User: The target is an F5/8 type C domain-containing protein from Streptosporangiales.

Target sequence: MLKKIVTGFAAVAATTAVALSLPASAQADSYDYSEYWGPVYAKHYLAKAQGWVGVDWDHEGESNEVTVKGRLFDLDNRSYDEGGKCAYVQFEASDFDGDWSPVYSKKYCGYPGYKKFGFEEHDVYSLRVKVCQVGPQGGYAKKCGPWEYLYTAESE

Starting binder: MTLLEYLEENGLRFYRNAAEAFRDSPEHMAALQRYYQRLQALLQQGRQGADEREIQKLIYILKKDTFEELERIADREARRARRNQ

Predicted structure:
């Protein structure tokens, strides 16, 4: 997503201390950001999510607010007796110390439909989403696609 | 990378992602074509010396307005699909 702008930051900031080495001292301001994200899929394309992400920084570039809106689609046309499962989306965000935590999730069991969702989170360094399936009565996430990174804060 | 180059790359990525999401919908694709034309017009104003921070704000608004239009189209299409069942 942001590879051309920050070739090292997008890929490296997800897994390393490189983000710690380029602090705000090299850049006073951060850019507001917005994007249409997705579609992001579960395995076998049996669920998907897509939507909007917007990031607004304060004047000093020290804090932000991230807004996410989206739709979670159930693409599994099998009945419960055939082993059909529900769509599941989960988001995680890291703070400015690099600590990841879950920030939102949603289940939807309404093939062939979708469910709208939205949330806000504050002081986000990076945001990622994953789409999976869960059983009709819940339980652990199954058939998950890969994490897709929707935003990583940048300094130049 | 300059701010204007960033705005161009980010603005084109918005188009590509939304077009992937809605490629089978002529009405969505028409809305995205309007977005693309307006994006290019704003970028050209920046190349001609307009304040790049103002161009950034206008592109953000354009993206948000386009997202809301895409959502209205999707809601309308969902209602039509329900009637055909």
């Amino acid at each position: 997503m942001l590879k051309k702008i920050v070739t090292g930051f997008a890929a490296v900031a997800a897994t390393t201390a490189v983000a710690l080495s380029l602090p705000a001292s090299a850049q006073a301001d951060s850019y507001d950001y917005s994007e249409y994200w997705g579609p992001v899929y579960a395995k076998h394309y049996l669920a998907k999510a897509q939507g909007w992400v917007g990031v607004d920084w304060d004047h000093e570039g020290e804090s932000n607010e991230v807004t996410v809106k989206g739709r979670l689609f159930d693409l599994d046309n099998r009945s419960y007796d055939e082993g059909g499962k529900c769509a599941y989306v989960q988001f995680e965000a890291s703070d400015f110390d690099g600590d990841w935590s879950p920030v939102y999730s949603k289940k939807y069991c309404g093939y062939p439909g979708y469910k709208k969702f939205g949330f806000e989170e504050h002081d986000v360094y990076s945001l990622r989403v994953k789409v999976c399936q869960v059983g009709p009565q819940g339980g652990y996430a199954k058939k998950c696609g890969p994490w897709e990174y929707l935003y990583t804060a940048e300094s130049e | 990378m300059t701010l204007l180059e960033y705005l161009e790359e980010n603005g084109l990525r918005f188009y590509r992602n939304a077009a992937e999401a809605f490629r089978d919908s002529p009405e969505h694709m028409a809305a995205l074509q309007r977005y693309y034309q307006r994006l290019q017009a704003l970028l050209q104003q920046g190349r001609q010396g307009a304040d790049e921070r103002e161009i950034q704000k206008l592109i953000y608004i354009l993206k948000k307005d386009t997202f809301e239009e895409l959502e209205r189209i999707a809601d309308r299409e969902a209602r039509r699909a329900r009637r055909n069942q």

Reply: All structures and binding effects here are computed, not measured.

User: What do Ala21→Ser, Tyr60→Phe and Asp75→Trp do to the binder?

Reply: They are predicted to be very harmful. Phenylalanine lacks the hydroxyl for Tyr60's hydrogen bond to target Asp56, and tryptophan cannot replace Asp75's salt bridges to target Arg71 and Lys116. The variant cannot be placed reliably, so these are only possible causes.

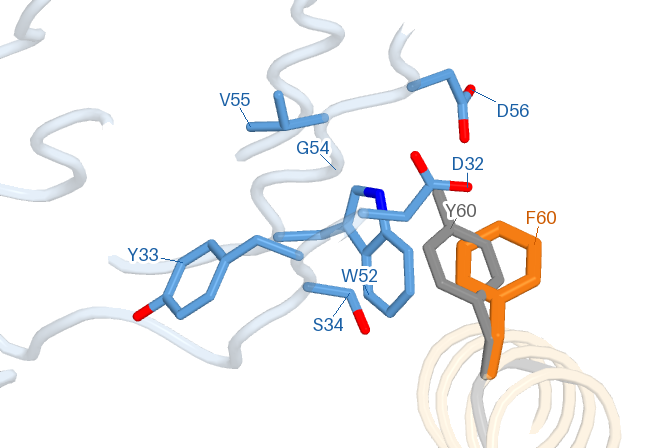
Tyr60→Phe overlaid on the earlier pose near target Ser34 and Asp56, with the old side chain gray, the new orange and target residues blue. Throughout, dashed lines are the polar contacts of just the one model drawn; a bond that most other predictions lack is treated as absent in the text.

User: What about Glu20→Ile, Phe67→Val and Asp75→Gln?

Reply: The modelled interaction gets much weaker, with no dependable pose. Binder Phe67 lies against target Tyr36, Gly51, Trp52 and Lys69. Valine may be too small to cover that patch, though the other changes could contribute.

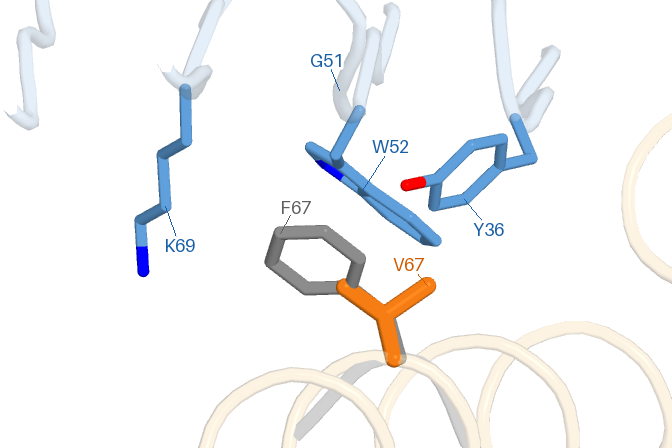
Phe67→Val overlaid on the earlier pose beside target Tyr36 and Trp52.

User: And Asn10→Gln with Phe22→His?

Reply: This step is predicted to be harmless but no gain, so the starting design remains the current lead. Gln10 only grazes target Tyr33, where asparagine rested, while His22 trades ring packing for a hydrogen bond to target Tyr36.

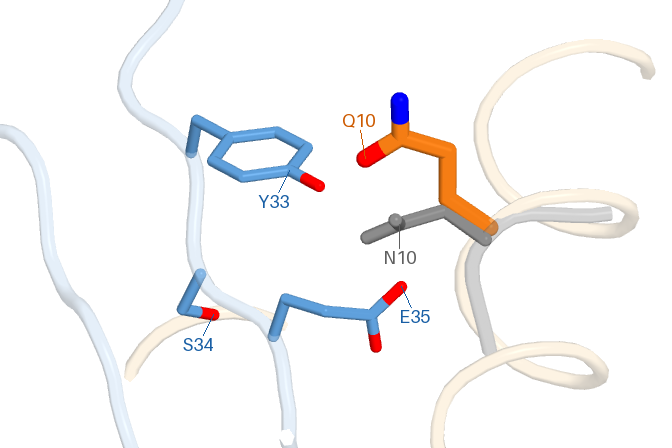
Asn10→Gln near target Tyr33, Ser34 and Glu35.

User: How do Asn17→Arg and Tyr60→Met fare?

Reply: They give a far poorer predicted binder. Binder Asn17 hydrogen-bonds to target Glu35 and the Tyr36 backbone, a close fit that may not suit a long arginine. The new contacts are too uncertain to read.

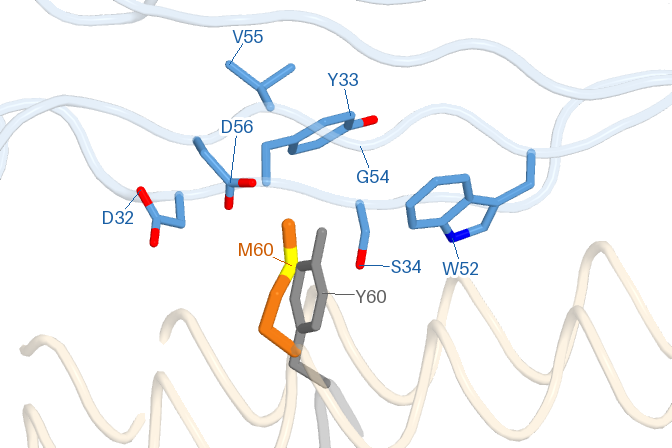
Tyr60→Met near target Ser34, Trp52 and Asp56.

User: What happens with Met1→Gln, Ala21→Val and Phe22→His?

Reply: The combination is computed to be unfavorable. Gln1 skims target Tyr31, Val21 loses alanine's contact with target Tyr36, and His22 hardly reaches that ring. The binder shifts, gaining contacts with target Asp32 but losing hydrogen bonds to the target backbone at Ser34 and Tyr36.

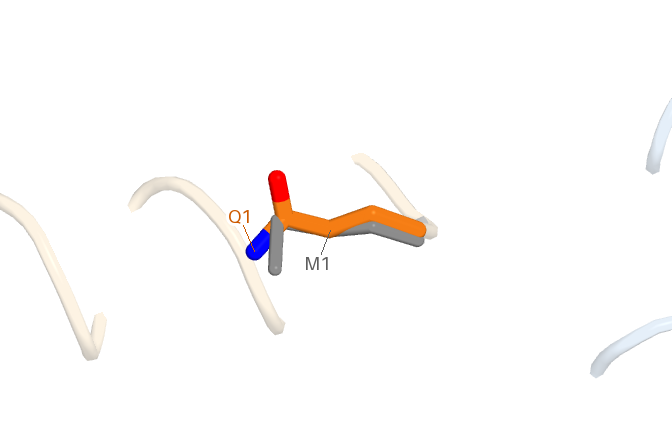
Met1→Gln, with the old binder overlaid on the new pose and no target residue close enough to draw.

User: Ala21→Glu, Glu68→Leu and Ala78→Leu?

Reply: The modelled interaction weakens sharply. Glu21 hydrogen-bonds to target Gln50, and Leu78 keeps alanine's contact with target Tyr114. Leu68 touches target Lys69 but cannot form glutamate's salt bridge, plausibly a cost. Binder Asp75 also loses its bridge to target Arg71.

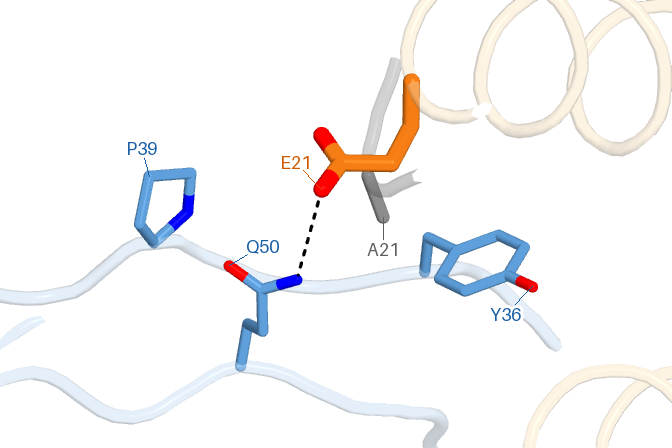
Ala21→Glu among target Tyr36, Pro39 and Gln50.

User: What about Tyr6→Trp, Phe14→Tyr and Leu70→Arg?

Reply: These are computed to be strongly unfavorable. Trp6 adds contact with target Asp32 and Arg70 hydrogen-bonds to target Tyr36, but Tyr14 loses phenylalanine's contacts with target Glu35 and Trp52. As the pose moves, binder Asn17 and Ala21 leave Tyr36, suggesting that the new polar groups disturb the fit around that ring.

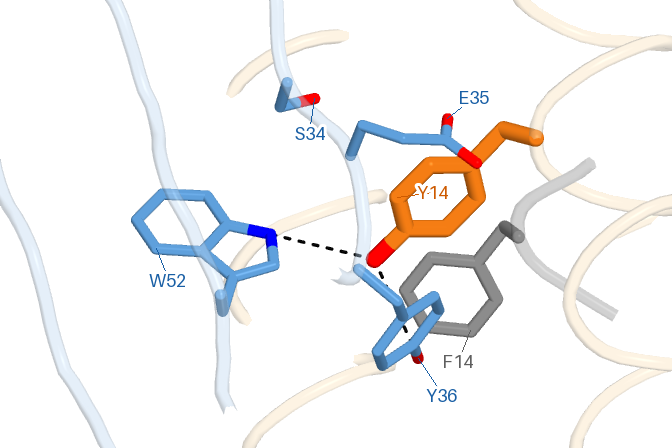
Phe14→Tyr beside target Glu35, Tyr36 and Trp52.

User: And Asn10→Val, Ala18→Tyr and Ala78→Trp?

Reply: The result is a much poorer predicted binder, without a trustworthy placement. The two alanines sit against target Tyr36 and Tyr114 respectively, so large rings might crowd them, but no change is isolated.

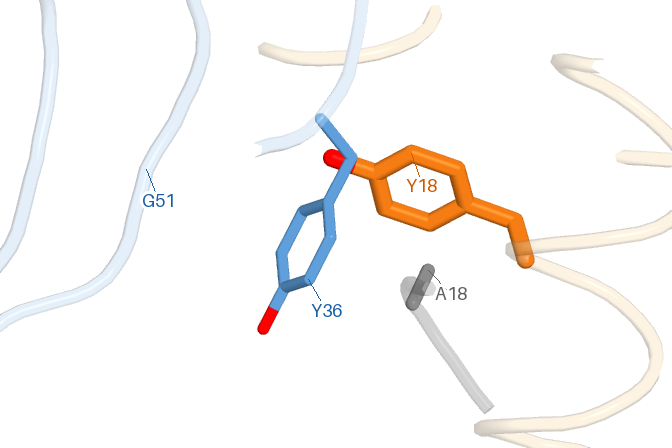
Ala18→Tyr near target Tyr36 and Gly51.

User: What do Asn17→Arg, Tyr60→Phe and Ala74→Phe do?

Reply: They are predicted to be very harmful. Arg17 exchanges asparagine's hydrogen bonds for a salt bridge to target Glu35. Phe60 lies along target Gly54, Val55 and Asp56, and Phe74 covers target Arg71 and Tyr114, which alanine scarcely reaches. These reasonable-looking contacts do not explain the drop.

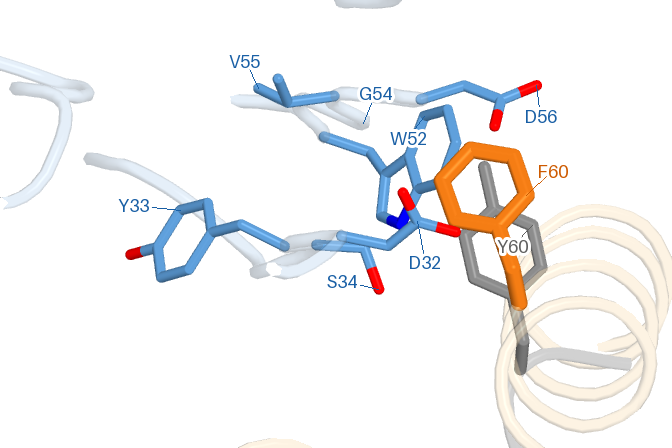
Tyr60→Phe beside target Gly54, Val55 and Asp56.

User: Met1→Phe, Ala21→Asn and Arg53→Trp?

Reply: Predicted binding is about unchanged, and the current lead stays. Phe1 brushes target Tyr31, and Trp53 meets target His59. The repositioned binder gains contacts with target Asp32, perhaps offsetting those its residues 17 and 21 lose with target Tyr36.

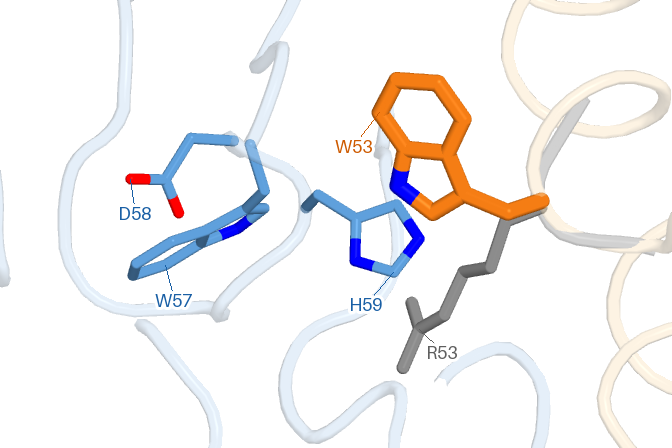
Arg53→Trp near target His59, with the old binder overlaid on the new pose.

User: How about Ala21→Val, Phe22→His and Lys63→Met?

Reply: The modelled interaction gets stronger, making this the current lead. Val21 keeps contact with target Tyr36, and His22 hydrogen-bonds to it. Met63 rests on target Ser34 without lysine's hydrogen bond, and in the shifted pose binder Gln56 and Lys57 engage target Asp32. The same changes at 21 and 22 fare worse alongside Met1→Gln, which suggests Met63 matters, at least in this combination.

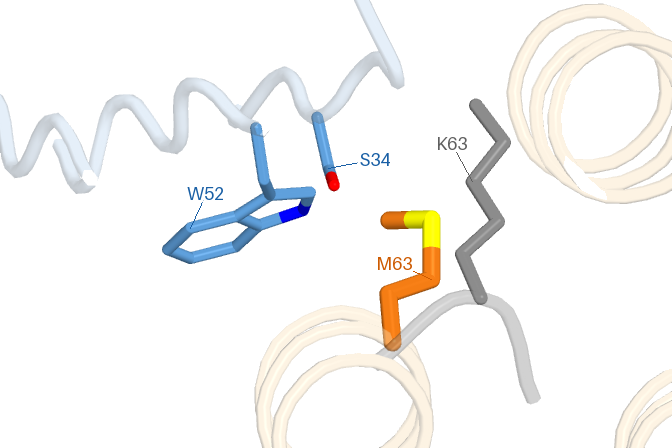
Lys63→Met beside target Ser34 and Trp52.

User: What happens with Lys57→Arg, Leu70→Phe and Glu71→Gln?

Reply: This step is computed to be highly unfavorable, leaving the pose uncertain. In the current lead, Lys57 pairs with target Asp32 and Asp56, Leu70 touches target Tyr36, and Glu71 pairs with target Arg71. Extra bulk at 57 or 70 may fit badly, but the cause is unresolved.

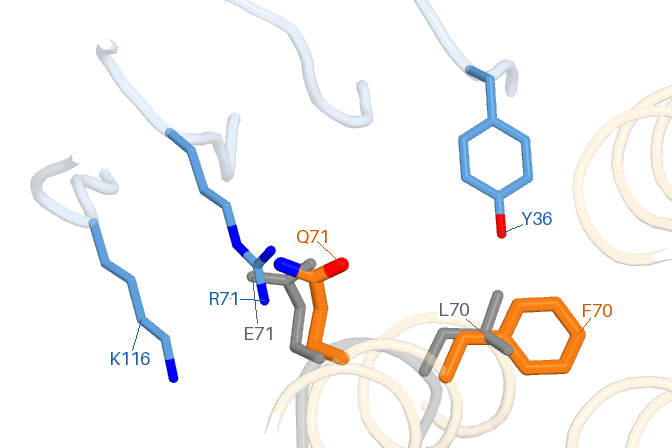
Glu71→Gln and Leu70→Phe near target Tyr36, Arg71 and Lys116.

User: And Tyr6→Arg, Glu71→Met and Ala78→His?

Reply: Together they are predicted to be helpful, and all carry forward. Arg6 leaves tyrosine's contacts with target Tyr31 and Asp32 for a salt bridge to target Glu154. Met71 lies against target Arg71 instead of pairing with its charge, and His78 reaches target Tyr114 more fully than alanine. Binder Asp75 gains a hydrogen bond to that tyrosine while losing its bridge to the arginine.

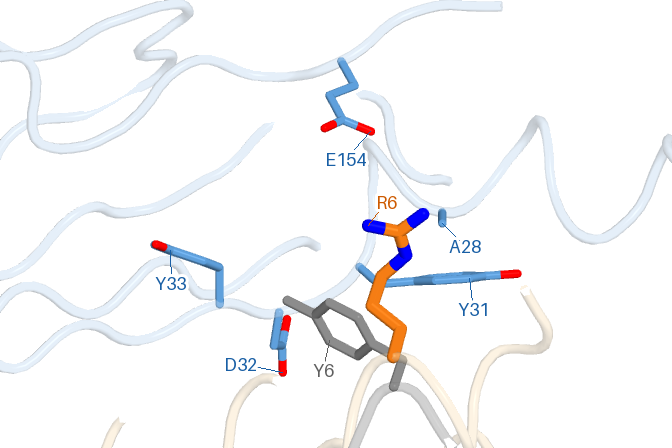
Tyr6→Arg with target Tyr31, Asp32 and Glu154.

User: Arg6→Glu with Phe67→Leu?

Reply: That makes a far poorer predicted binder, with no reliable placement. Glu6 could repel target Glu154, arginine's partner, and Leu67 lacks the broad ring that spans target Tyr36 and Trp52. Either could be responsible.

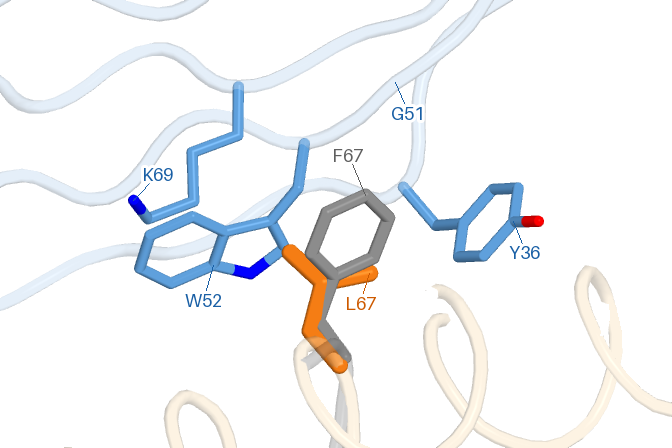
Phe67→Leu overlaid on the earlier pose beside target Tyr36 and Trp52.

User: What about Tyr60→Met and Ala74→Met?

Reply: The pair is computed to be favorable and joins the current lead. Met60 contacts target Asp32 and Tyr33, whereas tyrosine lay by target Trp52 and Gly54 through Asp56. Met74 stretches beyond alanine's reach across target Arg71, Phe73 and Tyr114. Flexible nonpolar chains may mould to these surfaces, though neither change can be credited alone.

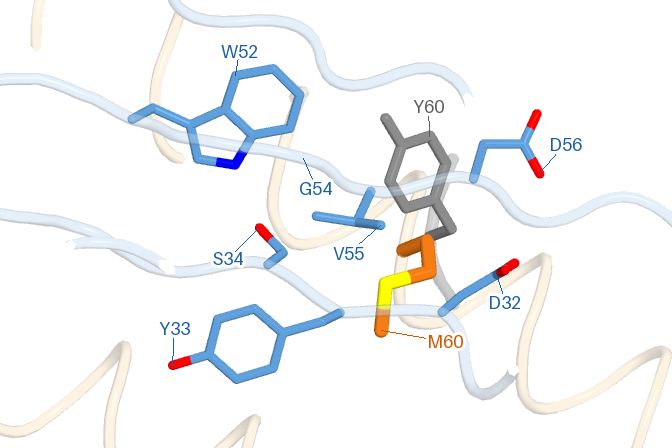
Tyr60→Met among target Asp32, Tyr33, Trp52 and Asp56.

User: How do Arg6→Tyr, Met71→Glu and His78→Phe fare?

Reply: The modelled interaction stays about level, so they are not kept. Tyr6 adds a hydrogen bond to the target Asp32 backbone, Glu71 restores the salt bridge to target Arg71, and Phe78 touches target Tyr114 as histidine does. Binder Met74 loses target Phe73 and Tyr114, possibly cancelling the gains.

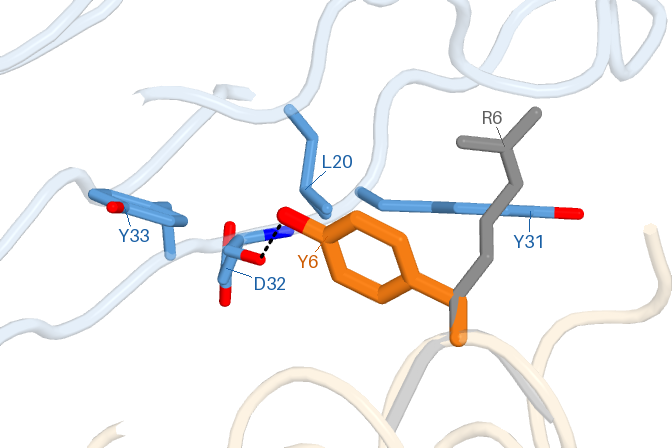
Arg6→Tyr near target Tyr31 and Asp32, with the old binder overlaid on the new pose.

User: And Asn10→Met, Leu70→Trp and Asp75→Trp?

Reply: They are predicted to be severely harmful, and no credible pose emerges. The changes remove the polar side chains linking binder Asn10 to the target Ser34 backbone and binder Asp75 to target Arg71 and Tyr114. Trp70 may also crowd target Tyr36, where leucine fits.

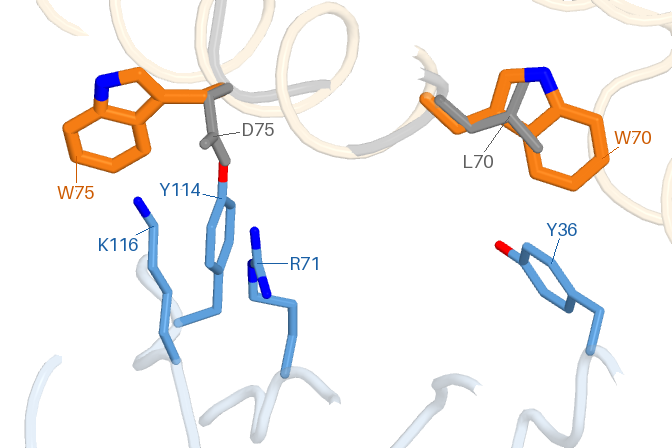
Asp75→Trp and Leu70→Trp overlaid on the earlier pose near target Tyr36, Arg71 and Tyr114.

User: Which design is best overall?

Reply: The one carrying Tyr6→Arg, Ala21→Val, Phe22→His, Tyr60→Met, Lys63→Met, Glu71→Met, Ala74→Met and Ala78→His. It is a far better predicted binder than the start, with a confidently modelled interface.

Its sequence: MTLLERLEENGLRFYRNAAEVHRDSPEHMAALQRYYQRLQALLQQGRQGADEREIQKLIMILMKDTFEELMRIMDREHRRARRNQ

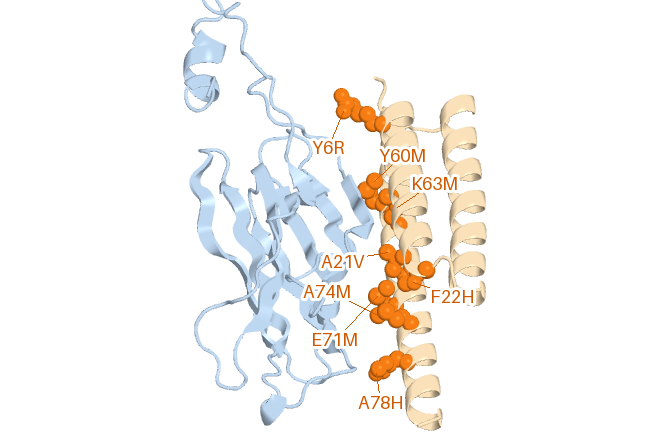
The final complex, with the target pale blue, the binder pale orange and side chains that differ from the start as orange spheres.

User: What does this target want from a binder?

Reply: The predictions favor enclosing target Tyr36 with binder Phe14, Asn17, Ala18, Val21 and His22 from the first helix, and Phe67 and Leu70 from the third, with Phe67 also covering target Trp52. They favor methionines at binder 60 and 63 along target Asp32 to Ser34, and at 74 over target Arg71, Phe73 and Tyr114. Acidic binder residues at 68 and 75 complement target Lys69 and Arg71. Binder positions 6, 71 and 78 look more permissive, accepting arginine, methionine and histidine or, as a set, tyrosine, glutamate and phenylalanine.

The predictions disfavor designs that shrink binder Phe67, put arginine at 17, enlarge Ala18 or Leu70, or remove the acid at 68 or 75. Each of those changes comes with others, so these warnings are inferences from combinations.